Biochemist: A loop glutamate, surrounded by residues from both chains of an antibody Fv, marks this site on the thiamine biosynthesis protein ThiS from a Gammaproteobacteria bacterium.

The target is: MLLKVNGDSVEIDDGSNIDELLDMLEIPKTKVAVELNGVVIPNSELLGKALKDQDILEIVRAIGGG

The starting Fv is: VH: EVQLQQSGAELVRPGALVKLSCKASGFTSTLYPLHWVKQRPEQGLELIGWIVTWLGLEIYDPKFQDKASITADTSSNTAYLQLSSLTSEDTAVYYCARSEYGTMRYWGQGTTLTVSS VL: DIKMTQSPSSMSASLGESVTITCKASRDIKNYLSWYQQKPWKSPKTLIYYANRLMDGVPSRFSGSGSGQDYSLTISSLESDDTATYYCLQSSSYTRTFGSGTKLELK

How do they meet?

Structural biologist: These structures and outcomes are all computed, and none of the binders has been made or assayed. HC and LC mark the binder's heavy and light chains, unmarked residue numbers belong to the target, and numbering is sequential along each chain. That glutamate, Glu26, forms a salt bridge with LC Arg96 and hydrogen bonds with HC Ser99 and the HC Gly102 backbone. Nearby, HC Trp54 and HC Leu55 cover the target's Ile27 and Ile59.

Biochemist: What comes of HC tyrosine 101 to tryptophan with LC tyrosine 32 to serine?

Structural biologist: The modelled interaction gets stronger, and both substitutions are kept. In CDR-H3, the tyrosine lies against Met24, while the larger indole also reaches Glu11 and Ile12. The serine, in CDR-L1, gives up only a glancing contact with Asp23. HC His35 gains a hydrogen bond to Glu26, HC Val52 meets Ile27, and the HC Gly102 backbone switches from Glu26 to the Met24 backbone. The broader ring plausibly helps, but the credit belongs to the pair.

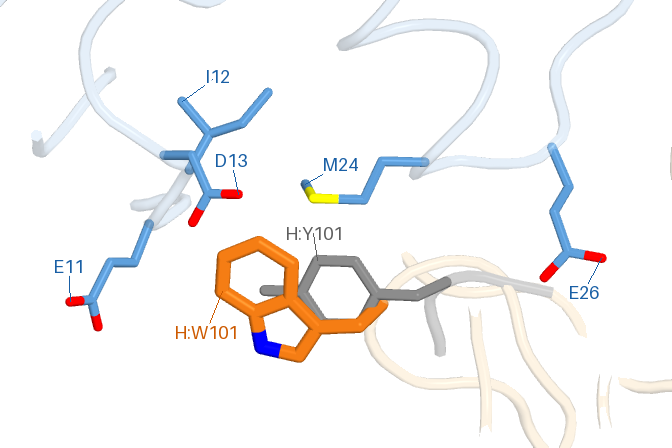
HC tyrosine 101 (gray) to tryptophan (orange), with target residues including Glu11, Ile12 and Met24 in blue. In every panel, a dashed line is a polar contact in that particular model; the discussion ignores those that don't recur across predictions.

Biochemist: And HC tyrosine 32 to glycine with HC proline 33 to isoleucine?

Structural biologist: That is computed to be strongly unfavorable. In the best design so far, this CDR-H1 tyrosine rests on Met24 and Leu25, and the proline on Glu26. The variant has no reliable placement, so I can only suggest that losing a ring and adding a branched side chain upsets the loop's fit.

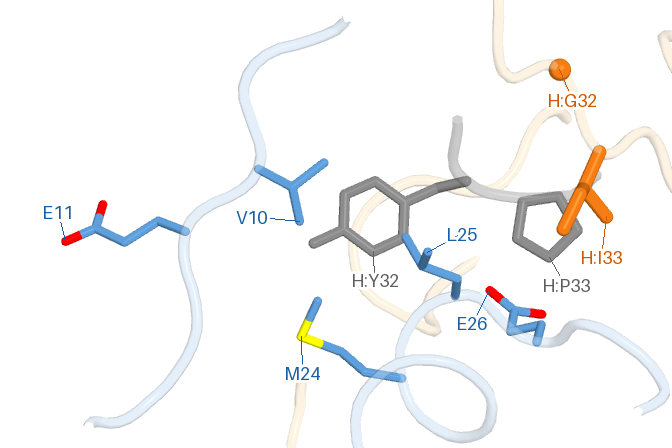
HC tyrosine 32 to glycine and proline 33 to isoleucine, with target Met24, Leu25 and Glu26.

Biochemist: What about HC glycine 102 to glutamine?

Structural biologist: It is predicted to be harmful. The glycine's backbone bond to Met24 gives way to hydrogen bonds with Glu26 and the Asp23 backbone. Meanwhile HC His35 loses Glu26, HC Val52 loses Ile27 and HC Trp101 loses Glu11. Making room for a side chain here seems to displace useful contacts.

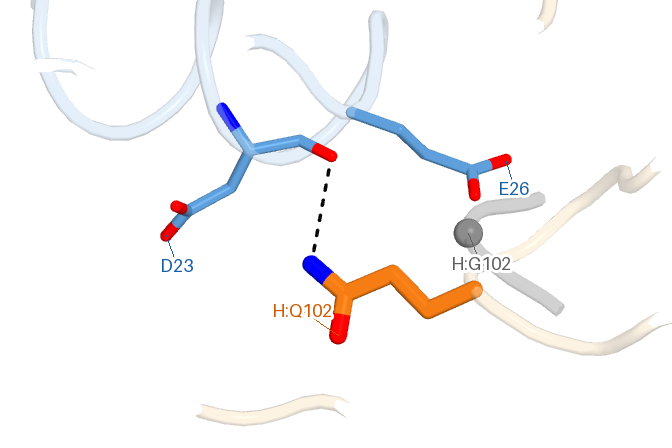
HC glycine 102 to glutamine near target Asp23 and Glu26, with the old binder laid onto the new pose.

Biochemist: In CDR-H2, how does HC leucine 55 to methionine fare with HC glycine 56 to glutamate?

Structural biologist: The modelled interaction gets weaker. Leucine sits on the target's Ile27, Ile59 and Val60, whereas methionine shifts to Pro28, Lys31 and Val32. The glutamate keeps the glycine's backbone bond to Arg61, but HC His35 and HC Val52 again lose their partners. Leaving the isoleucine patch may be the cost, though either substitution could contribute.

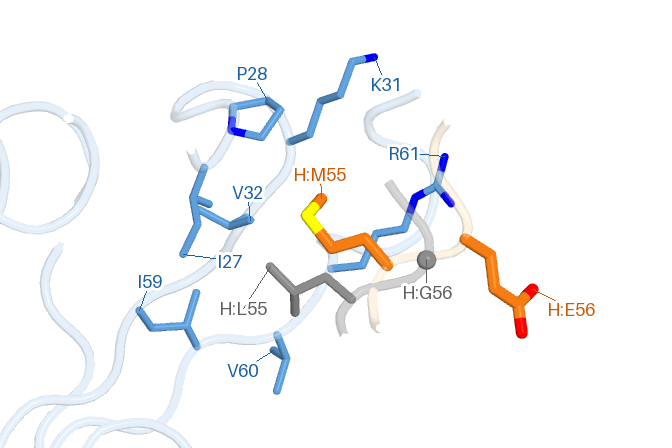
HC leucine 55 to methionine and glycine 56 to glutamate, with target Ile27, Pro28, Lys31, Ile59 and Arg61.

Biochemist: What does HC proline 33 to arginine do?

Structural biologist: It is predicted to be very harmful. The proline lies against Glu26, and with arginine no trustworthy complex emerges. Opposite charges might look attractive, but that carboxylate already has several partners, and there is probably little room for a long side chain.

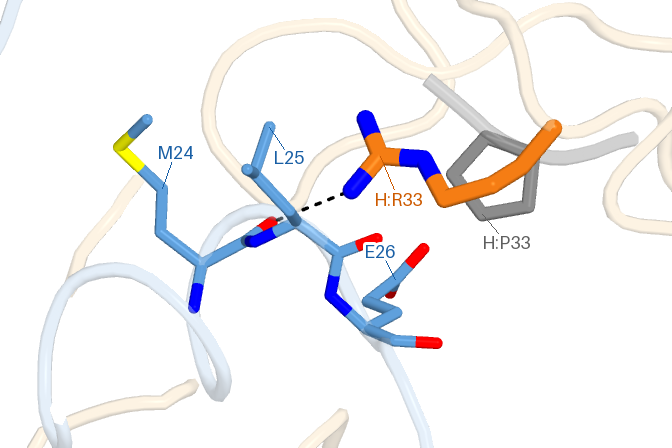
HC proline 33 to arginine, with target Met24, Leu25 and Glu26.

Biochemist: How about HC isoleucine 59 to alanine with LC tyrosine 94 to lysine?

Structural biologist: The modelled interaction gets much weaker. Both original side chains touch Pro28, and neither replacement holds a lasting contact. The HC Gly102 bond to Met24 also disappears. Uncovering the proline ring is a likely cost, which I cannot apportion between the two.

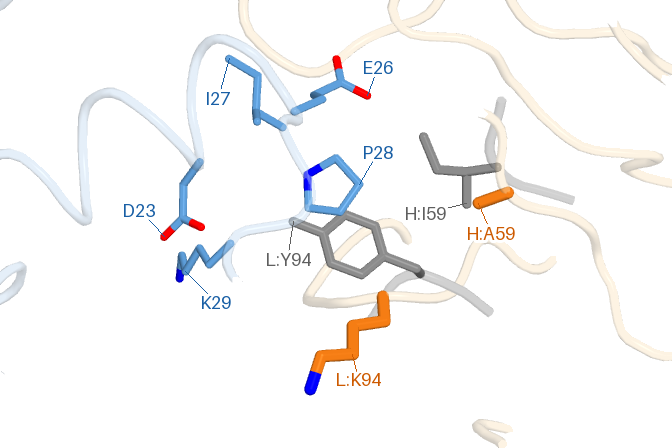
HC isoleucine 59 to alanine and LC tyrosine 94 to lysine, around target Ile27, Pro28 and Lys29.

Biochemist: And HC leucine 55 to proline?

Structural biologist: This is computed to be highly unfavorable. Proline touches Val60 and Arg61 but abandons the target's Ile27 and Ile59. HC Thr30 gains hydrogen bonds to Asp8, while HC His35 loses its bond to Glu26. Proline lacks leucine's reach, and its constrained backbone may also reshape the loop.

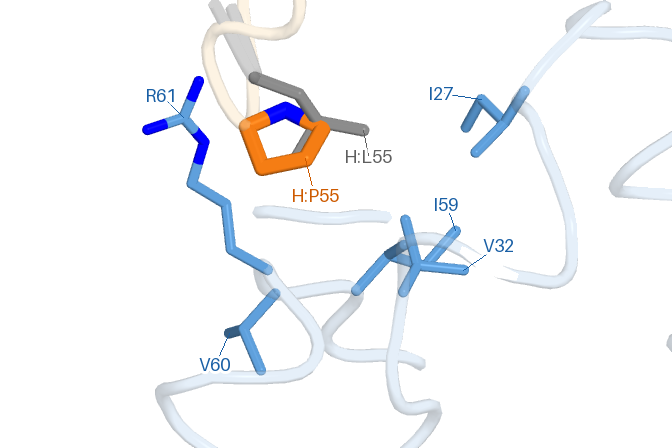
HC leucine 55 to proline, with target Ile27, Ile59, Val60 and Arg61.

Biochemist: What happens with LC tyrosine 94 to asparagine?

Structural biologist: It is predicted to be helpful and joins the best design so far. This CDR-L3 position touches Pro28 before and after, so the contacts don't explain the gain. A smaller, neutral polar group may simply sit more comfortably there.

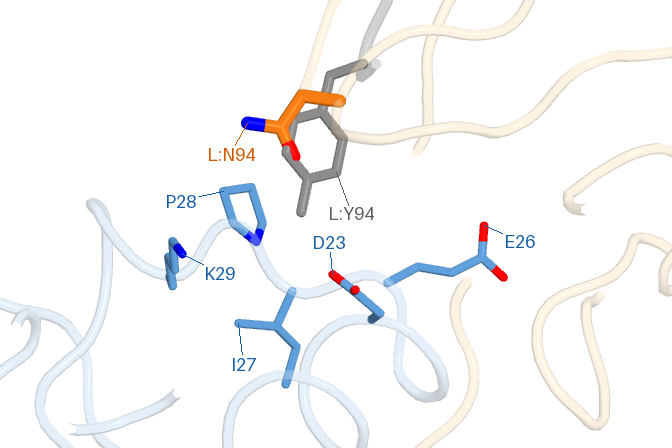
LC tyrosine 94 to asparagine, beside target Pro28 and Lys29.

Biochemist: And HC valine 52 to isoleucine with LC arginine 96 to tyrosine?

Structural biologist: The pair is predicted to be harmless, with no real gain, and is not kept. Isoleucine meets Ile27 as valine does, tyrosine replaces the Glu26 salt bridge with a hydrogen bond, and HC Trp101 loses Glu11. A neutral donor can apparently serve the glutamate, at least in this combination.

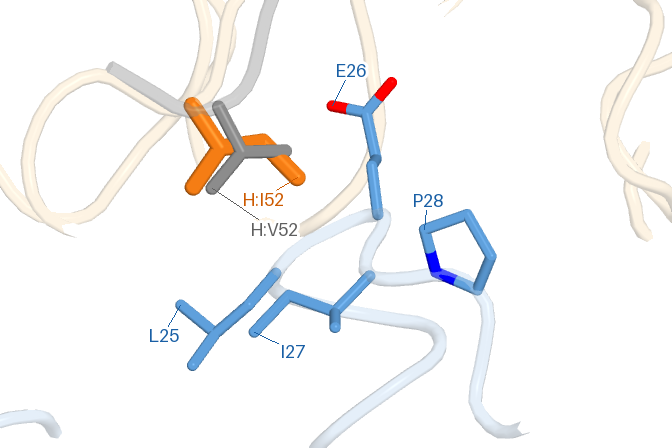
HC valine 52 to isoleucine, with target Leu25, Glu26, Ile27 and Pro28.

Biochemist: What of HC proline 33 to alanine with LC arginine 96 to lysine?

Structural biologist: This variant is computed to be favorable, and both substitutions carry forward. Alanine still touches Glu26, and lysine preserves the salt bridge. HC Trp54 now also reaches Val5 and Leu25, while HC Tyr32 leaves Met24 and Leu25, and HC Leu55 leaves Val60. Smaller residues around the glutamate may let the tryptophan settle further in, but their separate effects are unknown.

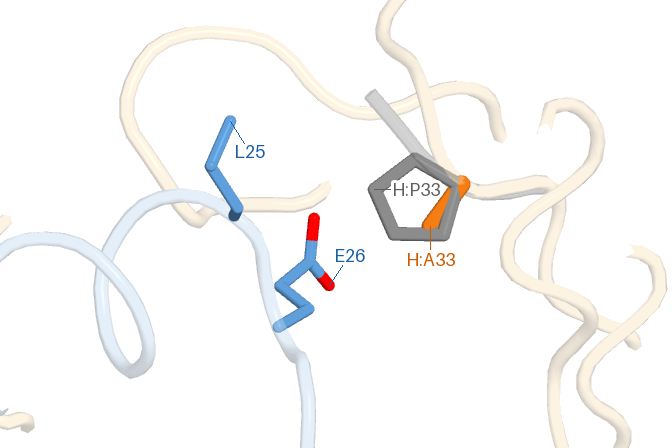
HC proline 33 to alanine, beside target Leu25 and Glu26.

Biochemist: Suppose HC glycine 102 to glutamine comes with LC serine 32 to tyrosine?

Structural biologist: The modelled interaction gets weaker. The restored tyrosine hydrogen bonds to Asp23, but glutamine merely leans on Met24 without the glycine's backbone bond, and HC Trp54 loses Val5. Since glutamine alone is also predicted to be harmful, it is the likelier cause.

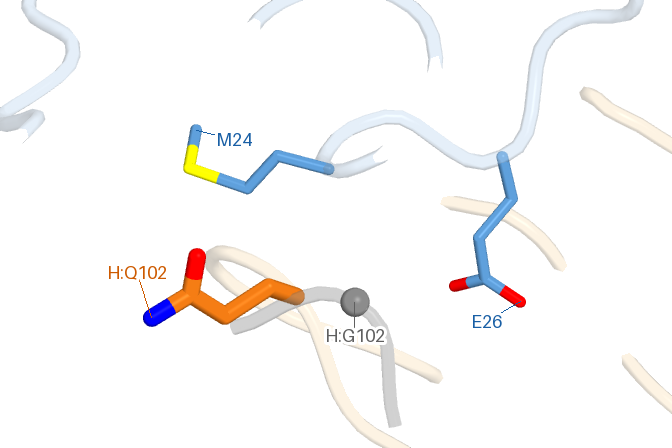
HC glycine 102 to glutamine, with target Met24 and Glu26.

Biochemist: How does LC asparagine 94 to leucine compare?

Structural biologist: It is computed to be very unfavorable. Leucine still touches Pro28, and HC Trp50 and HC Leu57 join it there. However, HC Ala33 loses Glu26, HC Trp50 loses its hydrogen bond to the Glu26 backbone, and HC Trp54 loses Val5. Leucine is close to asparagine in size, so I suspect that a wholly nonpolar group draws the packing toward Pro28 at the glutamate's expense.

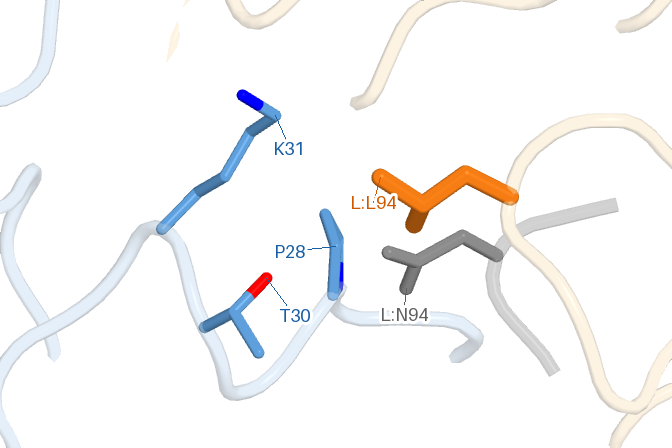
LC asparagine 94 to leucine, with target Pro28, Thr30 and Lys31.

Biochemist: And HC glycine 56 to tyrosine with LC serine 32 to tyrosine?

Structural biologist: The modelled interaction is about unchanged, so neither is adopted. HC position 56 bonds to Arg61 through its backbone, which either residue can supply. The LC tyrosine adds packing and a hydrogen bond at Asp23, where serine has no stable contact, yet the pair brings no net benefit.

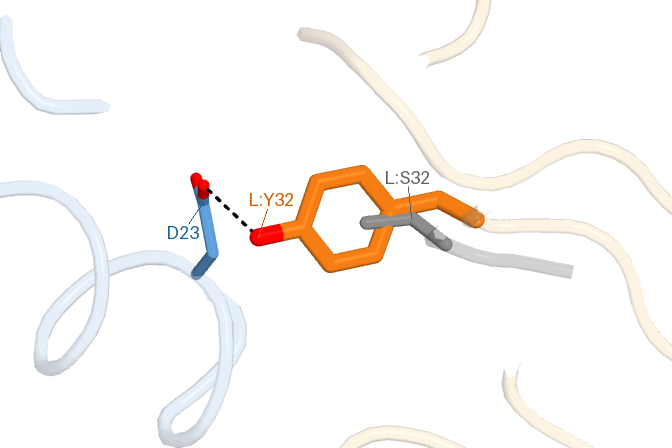
LC serine 32 to tyrosine, beside target Asp23.

Biochemist: What follows from HC leucine 55 to asparagine with LC lysine 96 to arginine?

Structural biologist: They are predicted to be severely harmful. Leucine covers the target's Ile27 and Ile59, and lysine pairs with Glu26, but the variant's arrangement is too uncertain to read. Arginine makes that salt bridge in earlier designs, so suspicion falls mainly on putting a polar amide against a hydrophobic patch.

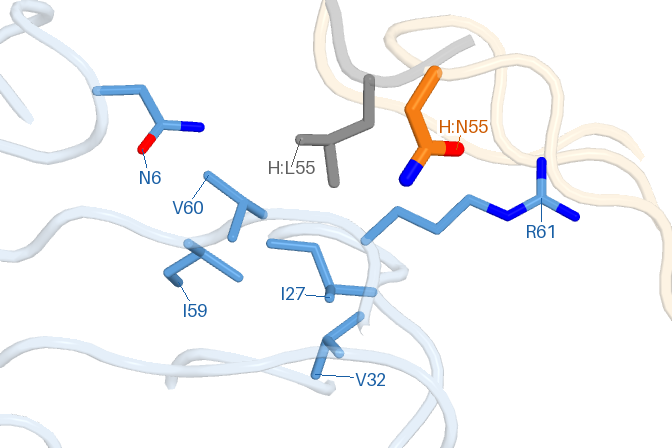
HC leucine 55 to asparagine, with target Ile27, Val32, Ile59 and Val60.

Biochemist: What about HC histidine 35 to lysine with HC tryptophan 54 to methionine?

Structural biologist: The modelled interaction gets far weaker. Lysine turns the histidine's hydrogen bond with Glu26 into a salt bridge. Tryptophan, however, spans the target's Val5, Asn6, Leu25, Ile27 and Ile59, and methionine retains only Asn6. Losing that broad cover probably matters, though another positive charge near LC Lys96 could also be costly.

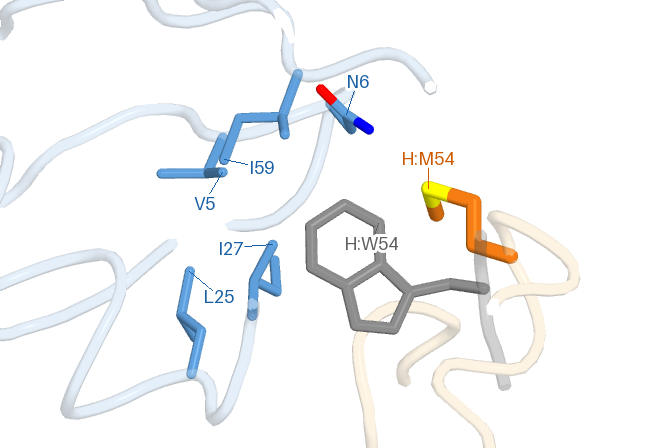
HC tryptophan 54 to methionine, with target Val5, Asn6, Leu25, Ile27 and Ile59.

Biochemist: And HC leucine 57 to glycine with HC glycine 102 to threonine?

Structural biologist: That combination is computed to be strongly unfavorable. The leucine normally lies along Lys31 and the glycine bonds to the Met24 backbone, but the variant gives no dependable structure. Lost packing in CDR-H2, crowding by threonine in CDR-H3, or both could be responsible.

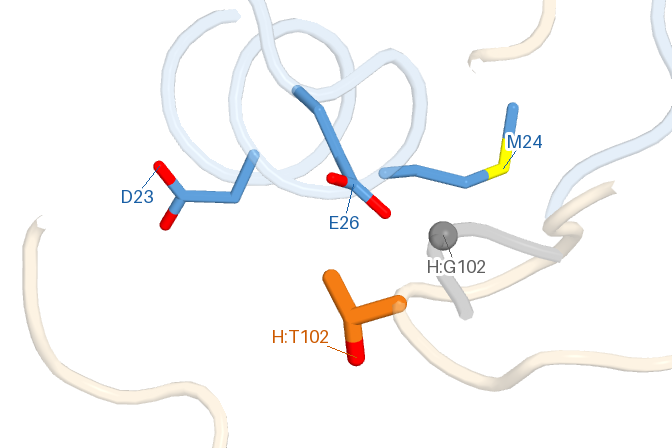
HC glycine 102 to threonine, with target Asp23, Met24 and Glu26.

Biochemist: How does HC threonine 30 to valine do with HC tryptophan 50 to leucine?

Structural biologist: It is predicted to be harmful. Threonine hydrogen bonds to Asp8 and tryptophan to the Glu26 backbone, while their replacements only graze those residues. Neither new side chain can donate a hydrogen bond, which plausibly accounts for the decline.

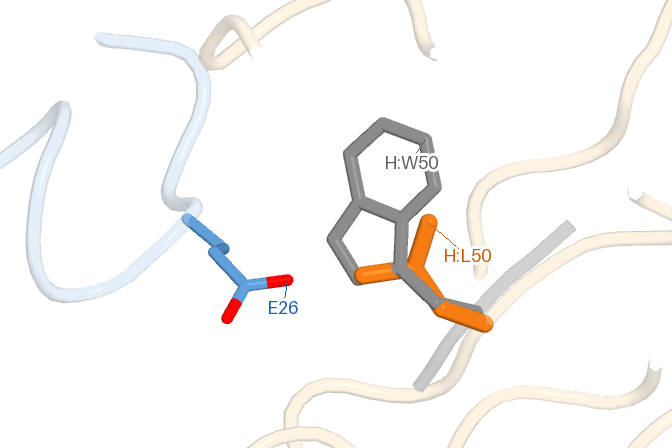
HC tryptophan 50 to leucine, beside target Glu26.

Biochemist: Which design comes out best overall?

Structural biologist: It combines HC proline 33 to alanine, HC tyrosine 101 to tryptophan, LC tyrosine 32 to serine, LC tyrosine 94 to asparagine and LC arginine 96 to lysine. Its modelled interaction is much stronger than the starting design's, with a confidently predicted interface.

Its sequence is: VH: EVQLQQSGAELVRPGALVKLSCKASGFTSTLYALHWVKQRPEQGLELIGWIVTWLGLEIYDPKFQDKASITADTSSNTAYLQLSSLTSEDTAVYYCARSEWGTMRYWGQGTTLTVSS VL: DIKMTQSPSSMSASLGESVTITCKASRDIKNSLSWYQQKPWKSPKTLIYYANRLMDGVPSRFSGSGSGQDYSLTISSLESDDTATYYCLQSSSNTKTFGSGTKLELK

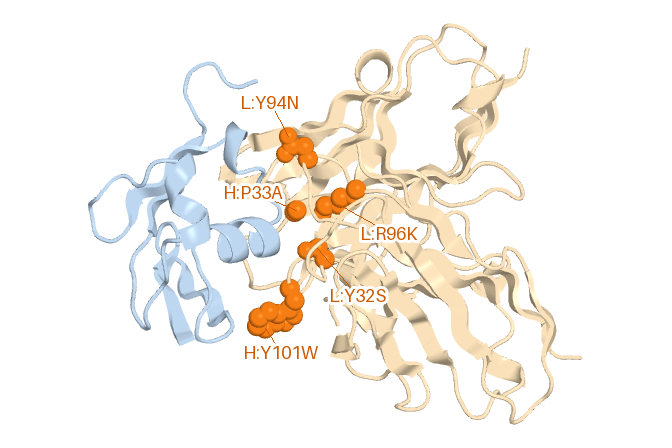
The whole final complex, with the target pale blue, the binder pale orange and side chains that differ from the start as orange spheres.

Biochemist: So what does this target want from a binder?

Structural biologist: The predictions favor surrounding Glu26 with hydrogen bond donors: HC His35, HC Ser99 and LC Lys96, with HC Trp50 addressing its backbone. They also favor broad hydrophobic cover over the target's Ile27 and Ile59, from a large aromatic at HC 54 and leucine at HC 55, supported by HC Val52.

Around that core, the preferred design places HC Trp101 on Met24, HC Leu57 on Lys31 and the HC Thr30 hydroxyl at Asp8, while LC Arg53 pairs with Asp13. Pro28 is best met by HC Ile59 and a neutral polar residue at LC 94. Small residues suit HC 33, where alanine or proline fits, and HC 102, where glycine bonds to the Met24 backbone.

The predictions argue against bulk at those two small positions, leucine at LC 94, and replacements that uncover the isoleucine patch or Pro28. An added hydrogen bond or salt bridge is not expected to pay when those established contacts are lost along the way.